# Fitting a minibinder to a peroxiredoxin

A methionine, with its long, flexible, sulfur-bearing side chain, sits on a helix at our site on a peroxiredoxin from Pseudomonadota. Another helix and a loop lie nearby. Our binder is a 94-residue miniprotein.

Target sequence: MTGLTVIVTTPDRVRFRAGLTLAIAQRALGGRVRLYCHEASVALLTQALRDDDDSAALASAGLPDRQGLIAMAQANGVTLIACQTGMAMMGLAMDGLADGVEAGGMMGLLADLGDDRLVTV

Starting binder: SENDRILARLTEKGAVRIAEGYMEWAKKNGYAFLYEVLKASKENFKREYASGINRKEVLREYQKRLRGMYHYQSKNYPGFTDEVDRKIIREYLQ

Structure prediction before any mutation:
């Protein structure tokens, strides 16, 4: 299965949820996948963000919230990458991010792209 | 833990049975997305293992995923540990 690289372009929780869902599905189907949070979107990888506004609706539908999706992605082997420039912009250190998140940059991401499909959300 | 040791030693058929137990629990409790992820991952494992290519590594990676999913579900899904420990993992050993 062709690999997938997902770039999260904005700190929008709805788009991030879609990106994580895409990455988890790709991984479950056997494809490699990397999800890269660009610039301000690295804040979506923090453990300190308040719960999603729709947490109760998600729970009623049997769906995980943002933190639950990050954990599910990692348990399934999705590679989560925080933009180093974005961390500097947001004043974040690696220990403020979800466990297992890697630090990286756009050049490194593209250098290792190979035959991956590249999508932005 | 004892469950970590069991999950690290599963045969191909044992791993499929554990995955089916996770799926049954998810379906029973209305966790539709979790169910679909577990199902897709199990079917992919079965295809990769049946191919005969890198079977030992394919199995080792799936065992690791099942262990990760055990801990994820135990932390994030109320009641998972109580039911799965008693019914699914123990039934596999018997």
């Amino acid at each position: 299965m062709t690999g997938l690289t997902v770039i999260v372009t904005t700190p929008d929780r709805v788009r991030f949820r879609a990106g994580l869902t895409l990455a988890i599905a790709q991984r479950a189907l056997g494809g490699r996948v990397r999800l890269y949070c660009h610039e301000a979107s690295v804040a979506l990888l923090t453990q300190a963000l308040r719960d999603d506004d729709d947490s109760a609706a998600l729970a009623s539908a049997g769906l995980p919230d943002r933190q639950g999706l990050i954990a599910m992605a990692q348990a399934n082997g999705v590679t989560l990458i925080a933009c180093q420039t974005g961390m500097a912009m947001m004043g974040l250190a690696m220990d403020g991010l979800a466990d297992g998140v890697e630090a990286g940059g756009m050049m490194g991401l593209l250098a290792d792209l190979g035959d991956d499909r590249l999508v932005t959300v | 833990s004892e469950n970590d040791r069991i999950l690290a030693r599963l045969t191909e058929k044992g791993a499929v049975r554990i995955a089916e137990g996770y799926m049954e629990w998810a379906k029973k409790n209305g966790y539709a997305f979790l169910y679909e992820v577990l199902k897709a991952s199990k079917e992919n494992f079965k295809r990769e293992y049946a191919s005969g290519i890198n079977r030992k590594e394919v199995l080792r990676e799936y065992q690791k995923r099942l262990r990760g999913m055990y801990h994820y579900q135990s932390k994030n899904y109320p009641g998972f540990t109580d039911e799965v420990d008693r019914k699914i993992i123990r039934e596999y050993l018997q």

Every structure and outcome here comes from computer prediction, and none is confirmed by experiment.

At the start, the binder's third helix sets Phe33, Leu34 and Val37 against a largely hydrophobic patch around the target's Ile24 and Met72, the methionine just mentioned. From the fourth helix, binder Tyr72 also reaches that methionine. All mutations are in the binder, and each step is made from, and compared with, the best design so far.

## Step 1: arginine in place of Asn44, tyrosine in place of Arg65

What happens when the third helix gains an arginine and the fourth loses one?

Result: Predicted affinity increases. Asn44 rests on target Leu29, whereas the longer Arg44 hydrogen-bonds to the backbone of target Arg27 and Ala28. Tyr65 keeps the contact with target Asn76 and adds a hydrogen bond. The new bonds plausibly help, but charge relief is a poor explanation, since Arg44 now lies near target Arg27, as Arg65 did. Both mutations are carried forward.

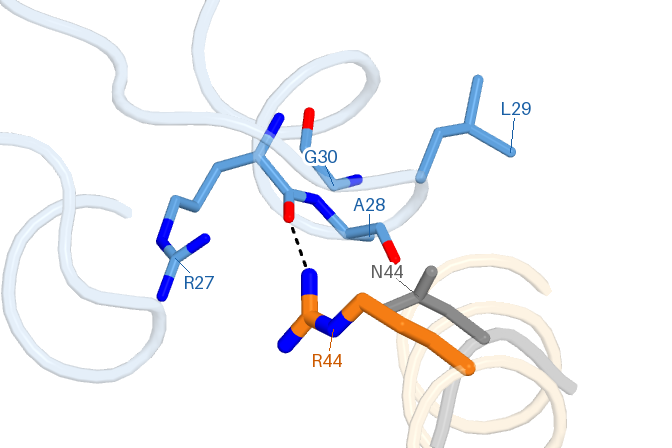
Arginine in place of Asn44 beside target Arg27, Ala28, Leu29 and Gly30, with the old side chain gray, the new one orange and target residues blue. Each close-up shows one of several predicted models, with close polar atoms joined by dashes; only those that persist from model to model count as bonds in the text.

## Step 2: serine in place of Tyr65, tryptophan in place of Tyr72 and Tyr77

How does the binder fare with one ring removed and two enlarged?

Result: The modelled interaction gets weaker. Trp72 keeps the tyrosine's hydrogen bond to the backbone of target Gly68, and Trp77 spreads over the target loop from Gly62 to Pro64. Ser65, however, leaves target Asn76 for the backbone of Ala75. That lost ring may outweigh the added contacts.

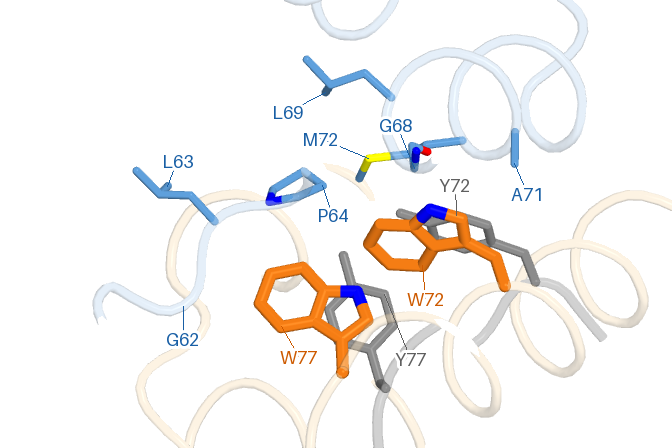
Tryptophan in place of Tyr72 and Tyr77, with target Gly62, Leu63, Pro64, Gly68, Ala71 and Met72.

## Step 3: valine in place of Gly30, leucine in place of Val37

What does extra bulk do in a loop and on the third helix?

Result: Predicted affinity drops sharply, and the model cannot place the binder with confidence. Val37 normally nestles against target Ile24 and Met72, where leucine may be too long. Valine could also strain a loop that relies on glycine's flexibility.

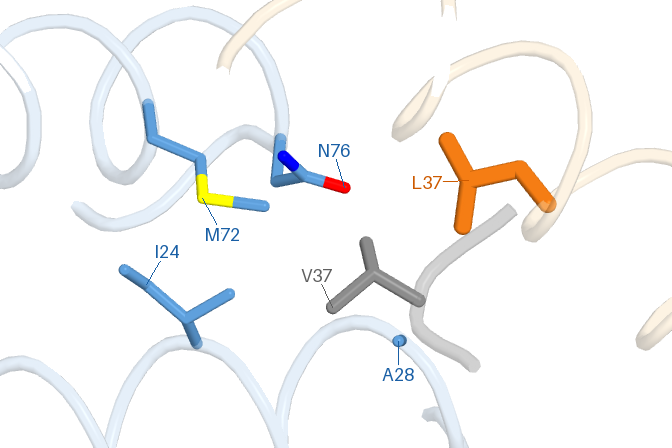
Leucine in place of Val37, laid onto the earlier design's pose, with target Ile24, Ala28, Met72 and Asn76.

## Step 4: tryptophan in place of Phe33, asparagine in place of Tyr72

Suppose one aromatic residue grows while another turns small and polar?

Result: The pair is predicted to destabilize the complex greatly. Trp33 retains target Thr21, Ile24 and Met72 and adds Pro64. Asn72 only grazes target Ala71 and Ala75, giving up the tyrosine's hydrogen bond and its cover over target Met72. That loss seems the likelier cause.

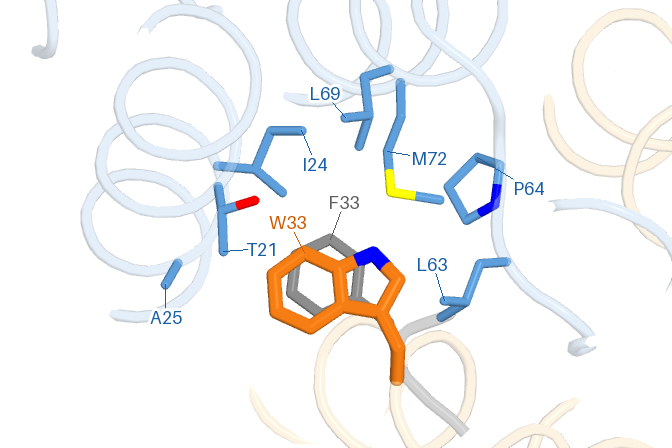
Tryptophan in place of Phe33, among target Thr21, Ile24, Pro64, Leu69 and Met72.

## Step 5: phenylalanine in place of Gly68, valine in place of Met69

What follows from shifting bulk between neighbors on the fourth helix?

Result: Binding is predicted to weaken greatly. Phe68 reaches target Ala71, Met72 and Ala75, but Val69 loses the methionine's contact with Ala75. Binder Phe33 and Leu34 both come away from target Met72, which suggests the new ring displaces existing packing.

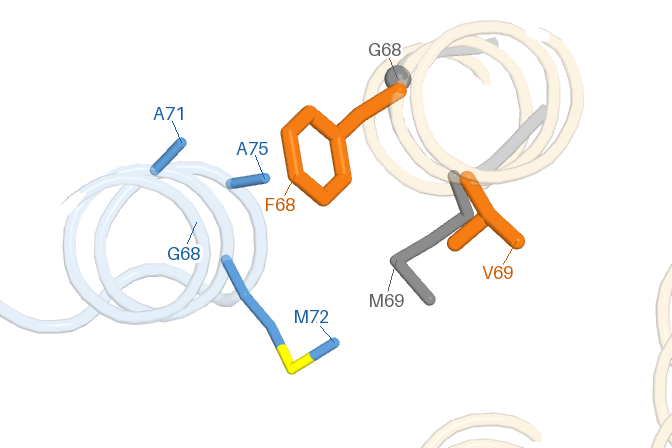
Phenylalanine in place of Gly68 and valine in place of Met69, with the old binder laid onto the new pose beside target Ala71, Met72 and Ala75.

## Step 6: tryptophan in place of Phe33, methionine in place of Tyr65

How does the larger ring at 33 do with a different partner?

Result: Predicted affinity decreases. Trp33 adds target Pro64 and Leu69, while Met65 touches target Asn76 without the hydrogen bond. Binder Leu34 loses target Met72, as in step 4, and binder Tyr72 loses its backbone bond. Tryptophan may be rearranging its neighbors, though its effect is not isolated.

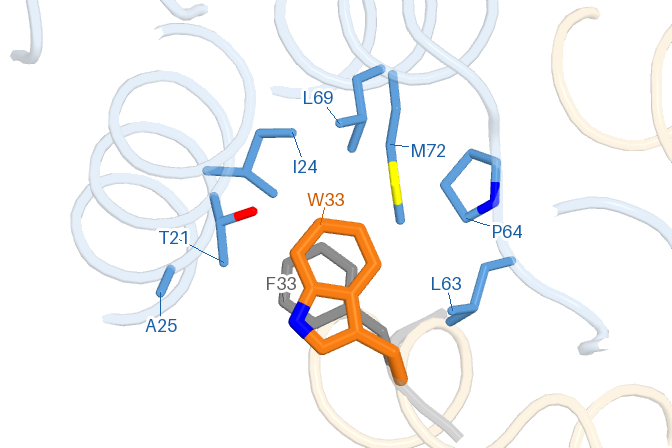
Tryptophan in place of Phe33, with target Thr21, Ile24, Pro64, Leu69 and Met72.

## Step 7: serine in place of Gly30, tyrosine in place of Arg44

What comes of a polar loop residue and a ring on the third helix?

Result: The modelled interaction gets much weaker. Tyr44 lies against target Leu29 and Gly30 but lacks arginine's hydrogen bonds to the backbone of target Arg27 and Ala28. This helix end may favor a donor that reaches its carbonyls, even beside a like charge. Ser30, with no lasting target contact, could share the blame.

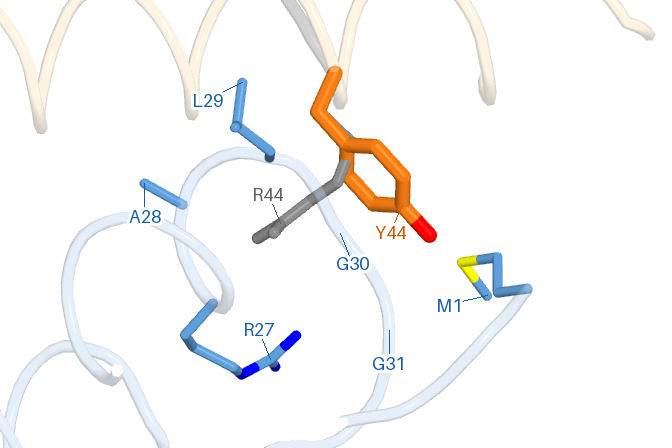
Tyrosine in place of Arg44, beside target Arg27, Ala28, Leu29 and Gly30.

## Step 8: isoleucine in place of Gly68, glutamine in place of Tyr72

How does the fourth helix respond to a branched side chain and an amide?

Result: A large fall in predicted affinity follows. Ile68 gains contact with target Ala75, but Gln72 keeps only target Ala71, losing Met72, Ala75 and the backbone bond. A flexible amide probably covers this nonpolar surface less well than a flat ring.

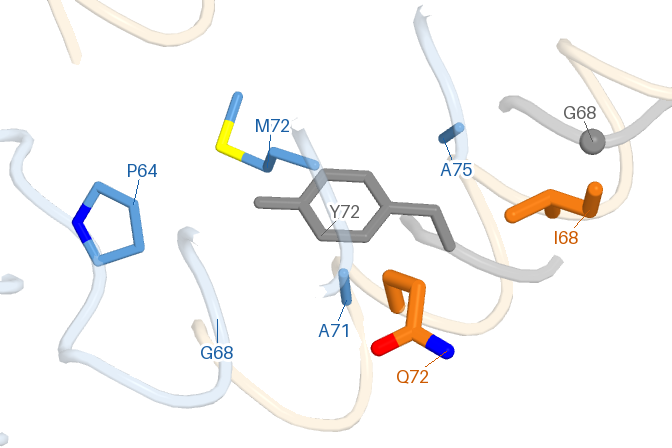
Glutamine in place of Tyr72 and isoleucine in place of Gly68, with target Gly68, Ala71, Met72 and Ala75.

## Step 9: valine in place of Ala40, isoleucine in place of Ser41

What do two branched hydrophobic residues do on the third helix?

Result: They are predicted to weaken binding. Val40 adds target Leu29 to alanine's contact with Ala28, and Ile41 also settles against Ala28. Yet binder Val37 loses target Ile24, so the added bulk may prop the helix away from the patch.

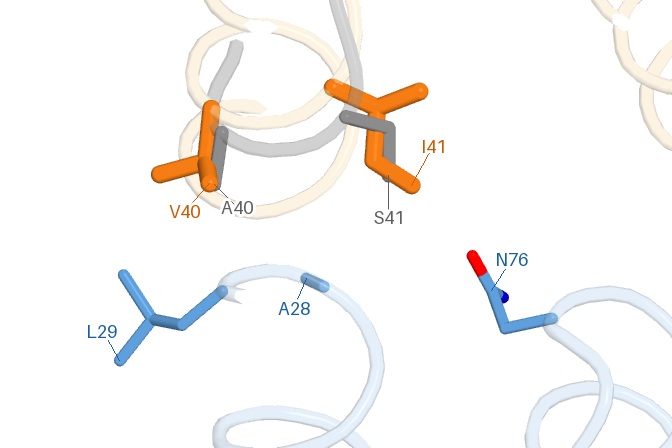
Valine in place of Ala40 and isoleucine in place of Ser41, near target Ala28, Leu29 and Asn76.

## Step 10: threonine in place of Ser41, methionine in place of Arg47, lysine in place of Asn76

How much do three changes at the rim matter?

Result: The complex is predicted to be much less stable. Thr41 skims the target as serine does, Met47 loses a faint contact with target Leu29, and Lys76 only brushes target Asp65, Gln67 and Gly68. Binder Tyr65 loses its hydrogen bond, but these modest changes do not explain so large a drop.

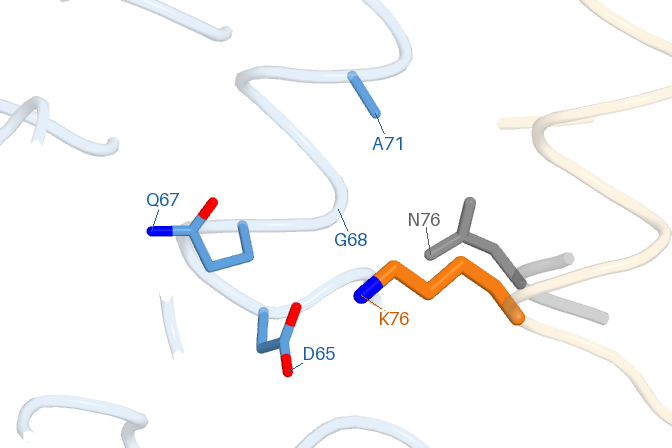
Lysine in place of Asn76, near target Asp65, Gln67, Gly68 and Ala71.

## Step 11: glutamate in place of Ala40, phenylalanine in place of Ser41

What about an acid and a ring side by side?

Result: Predicted affinity falls steeply, with no reliable binding arrangement. The original small residues face target Ala28. Crowding is a reasonable guess, as in step 9, and burying a charge could add to the cost.

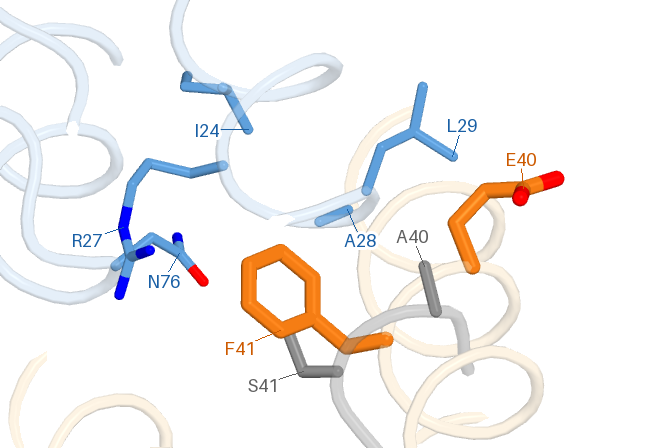
Phenylalanine in place of Ser41 and glutamate in place of Ala40, with target Ile24, Arg27, Ala28, Leu29 and Asn76.

## Step 12: serine in place of Tyr65, tyrosine in place of Met69

What happens if the tyrosine moves one turn along the fourth helix?

Result: The move is predicted to weaken binding greatly. Tyr69 keeps methionine's contact with target Ala75 and takes over the hydrogen bond to target Asn76, while Ser65 bonds to the Ala75 backbone. Binder Tyr72 loses Ala75 and its own backbone bond. Recreating a hydrogen bond apparently does not recreate the fit.

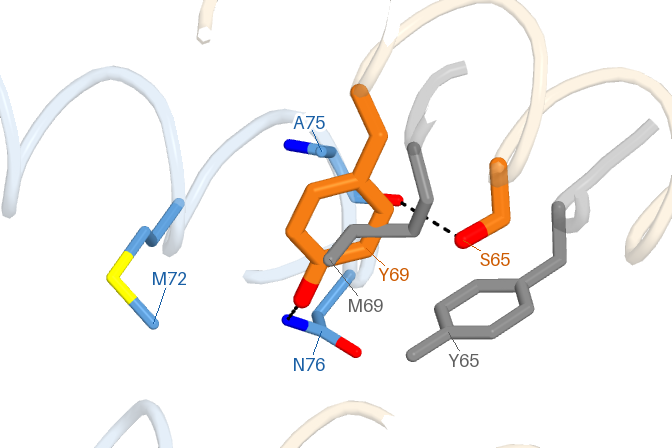
Tyrosine in place of Met69 and serine in place of Tyr65, beside target Met72, Ala75 and Asn76.

## Step 13: alanine in place of Arg44, aspartate in place of Tyr65, isoleucine in place of Asn76

How do two shorter side chains combine with a more hydrophobic rim?

Result: The modelled interaction gets far weaker, and the binder's placement becomes uncertain. Alanine cannot make Arg44's bonds to the target backbone, and aspartate lacks Tyr65's ring against target Asn76. Both losses probably matter, while the role of Ile76 is unknown.

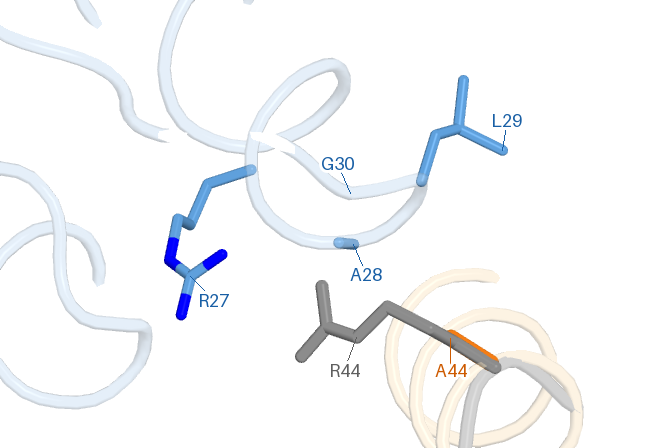
Alanine in place of Arg44, laid onto the earlier design's pose, with target Arg27, Ala28, Leu29 and Gly30.

## Step 14: aspartate in place of Gly30, leucine in place of Phe33 and Tyr72

What results from exchanging two rings for leucines and charging the loop?

Result: Predicted affinity decreases greatly. Leu33 keeps target Met72 but misses Thr21 and Ile24, and Leu72 loses target Ala75 and the backbone bond. Asp30, like glycine, hardly meets the target. Hydrophobicity without a ring's reach seems insufficient.

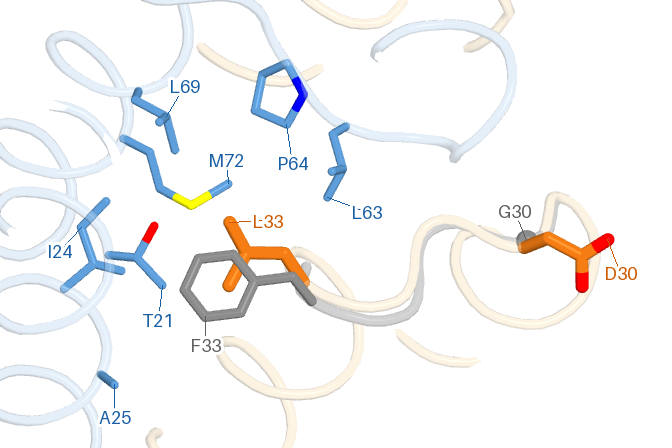
Leucine in place of Phe33 and aspartate in place of Gly30, with target Thr21, Ile24, Pro64 and Met72.

## Step 15: alanine in place of Phe33, isoleucine in place of Leu34, lysine in place of Arg44

What do one truncation and two conservative swaps do to the third helix?

Result: They are predicted to destabilize the complex severely, and no trustworthy pose emerges. Alanine cannot span target Thr21, Ile24 and Met72 as Phe33 does, making it the leading suspect. Isoleucine may also fit target Met72 differently, and lysine offers fewer hydrogen-bond donors than arginine.

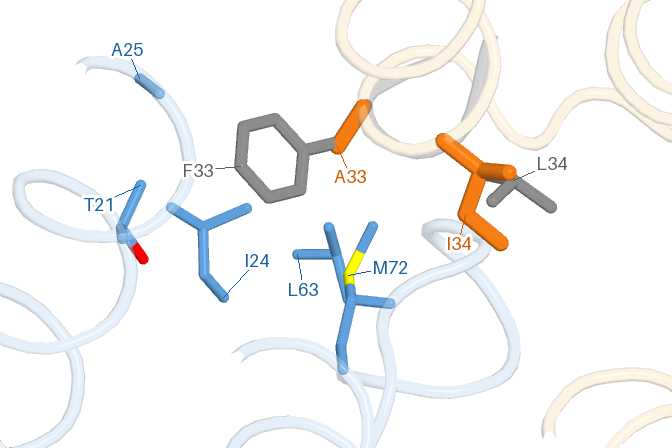
Alanine in place of Phe33 and isoleucine in place of Leu34, laid onto the earlier design's pose, with target Thr21, Ile24 and Met72.

## Step 16: leucine in place of Ala40, glutamate in place of Arg47, tryptophan in place of Tyr72

How do two larger side chains fare alongside a charge reversal?

Result: Binding is predicted to be far weaker, and the model settles on no dependable arrangement. Since Trp72 finds a seat in step 2, suspicion falls on Leu40 crowding target Ala28, or on Glu47 replacing an arginine near target Leu29.

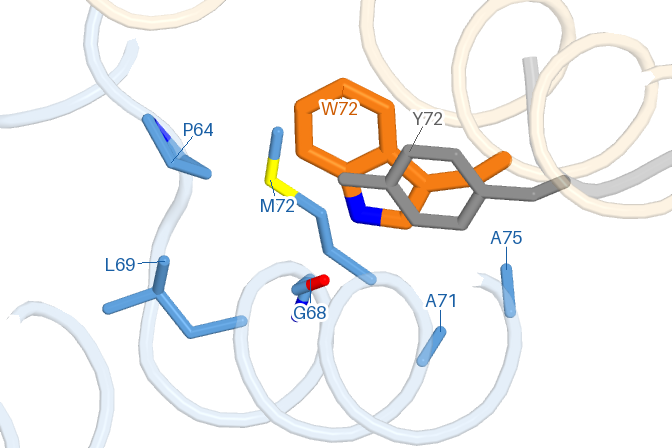
Tryptophan in place of Tyr72, with target Pro64, Gly68, Ala71, Met72 and Ala75.

## Step 17: threonine in place of Ser41, glutamine in place of Asn76, methionine in place of Asp85

What comes of two slight enlargements at the rim and a lost charge on the fifth helix?

Result: The set is predicted to strengthen binding. Gln76 reaches target Pro64, where asparagine only skims Gly68 and Ala71. Thr41 remains a light contact, and position 85 has no persistent target contact before or after. The proline contact may help, but it is an incomplete explanation, since binder Tyr65 and Tyr72 both lose their hydrogen bonds. All three mutations are carried forward.

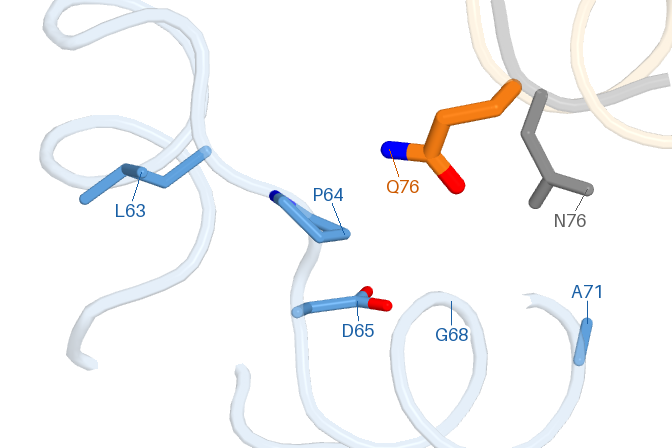
Glutamine in place of Asn76, with target Leu63, Pro64, Asp65, Gly68 and Ala71.

## Step 18: isoleucine in place of Ala40, glutamine in place of Tyr72, tyrosine in place of Gln76

What if tyrosine and glutamine trade places while position 40 grows?

Result: The modelled interaction gets weaker. Gln72 keeps target Ala71 and Met72 and bonds to the Gly68 backbone. Tyr76 leaves target Pro64 for Gln67, Gly68 and Ala71, and Ile40 adds target Leu29. The contacts give no clear cause, though the result matches earlier steps that enlarge position 40 or replace Tyr72.

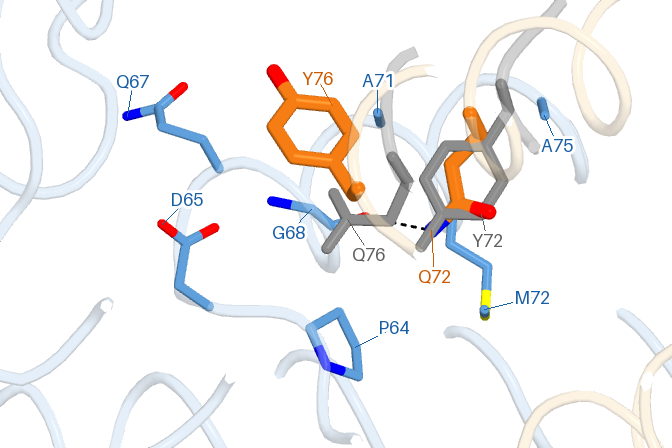
Glutamine in place of Tyr72 and tyrosine in place of Gln76, with target Pro64, Gln67, Gly68, Ala71 and Met72.

## The resulting design

The best design overall comes from step 17 and carries Thr41, Arg44, Tyr65, Gln76 and Met85. Its interface is confidently modelled, and its predicted affinity is far higher than at the start.

Final binder: SENDRILARLTEKGAVRIAEGYMEWAKKNGYAFLYEVLKATKERFKREYASGINRKEVLREYQKYLRGMYHYQSKQYPGFTDEVMRKIIREYLQ

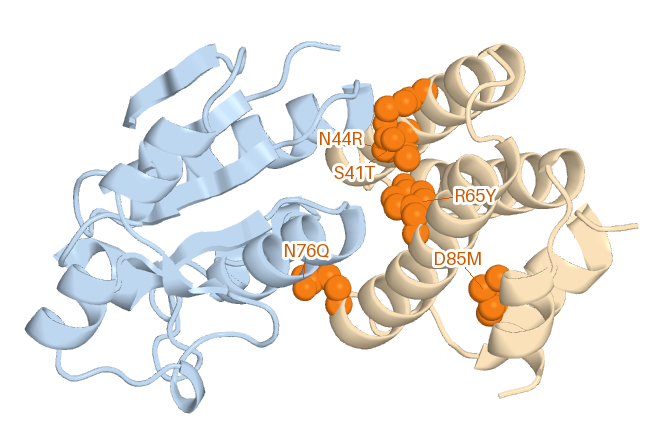
The whole final complex, with the target pale blue, the binder pale orange and the side chains that differ from the start as orange spheres.

## What this target wants from a binder

Because mutations always come in groups, preferences at single positions are inferences. The predictions favor hydrophobic cover around target Ile24 and Met72, supplied by phenylalanine at binder position 33, compact valine at 37 and tyrosine at 72. Around this center they favor arginine at 44 bonding to the backbone of target Arg27 and Ala28, tyrosine at 65 against target Asn76, and glutamine at 76 reaching target Pro64. The two tyrosines appear to matter more for their rings than for their hydrogen bonds.

The predictions also favor small residues facing target Ala28, with alanine at binder position 40 and serine or threonine at 41, and they favor keeping the binder's glycines at 30 and 68. They argue against adding bulk at these positions, against shrinking the rings at 33, 65 and 72, and against gaining a contact at the expense of the central packing.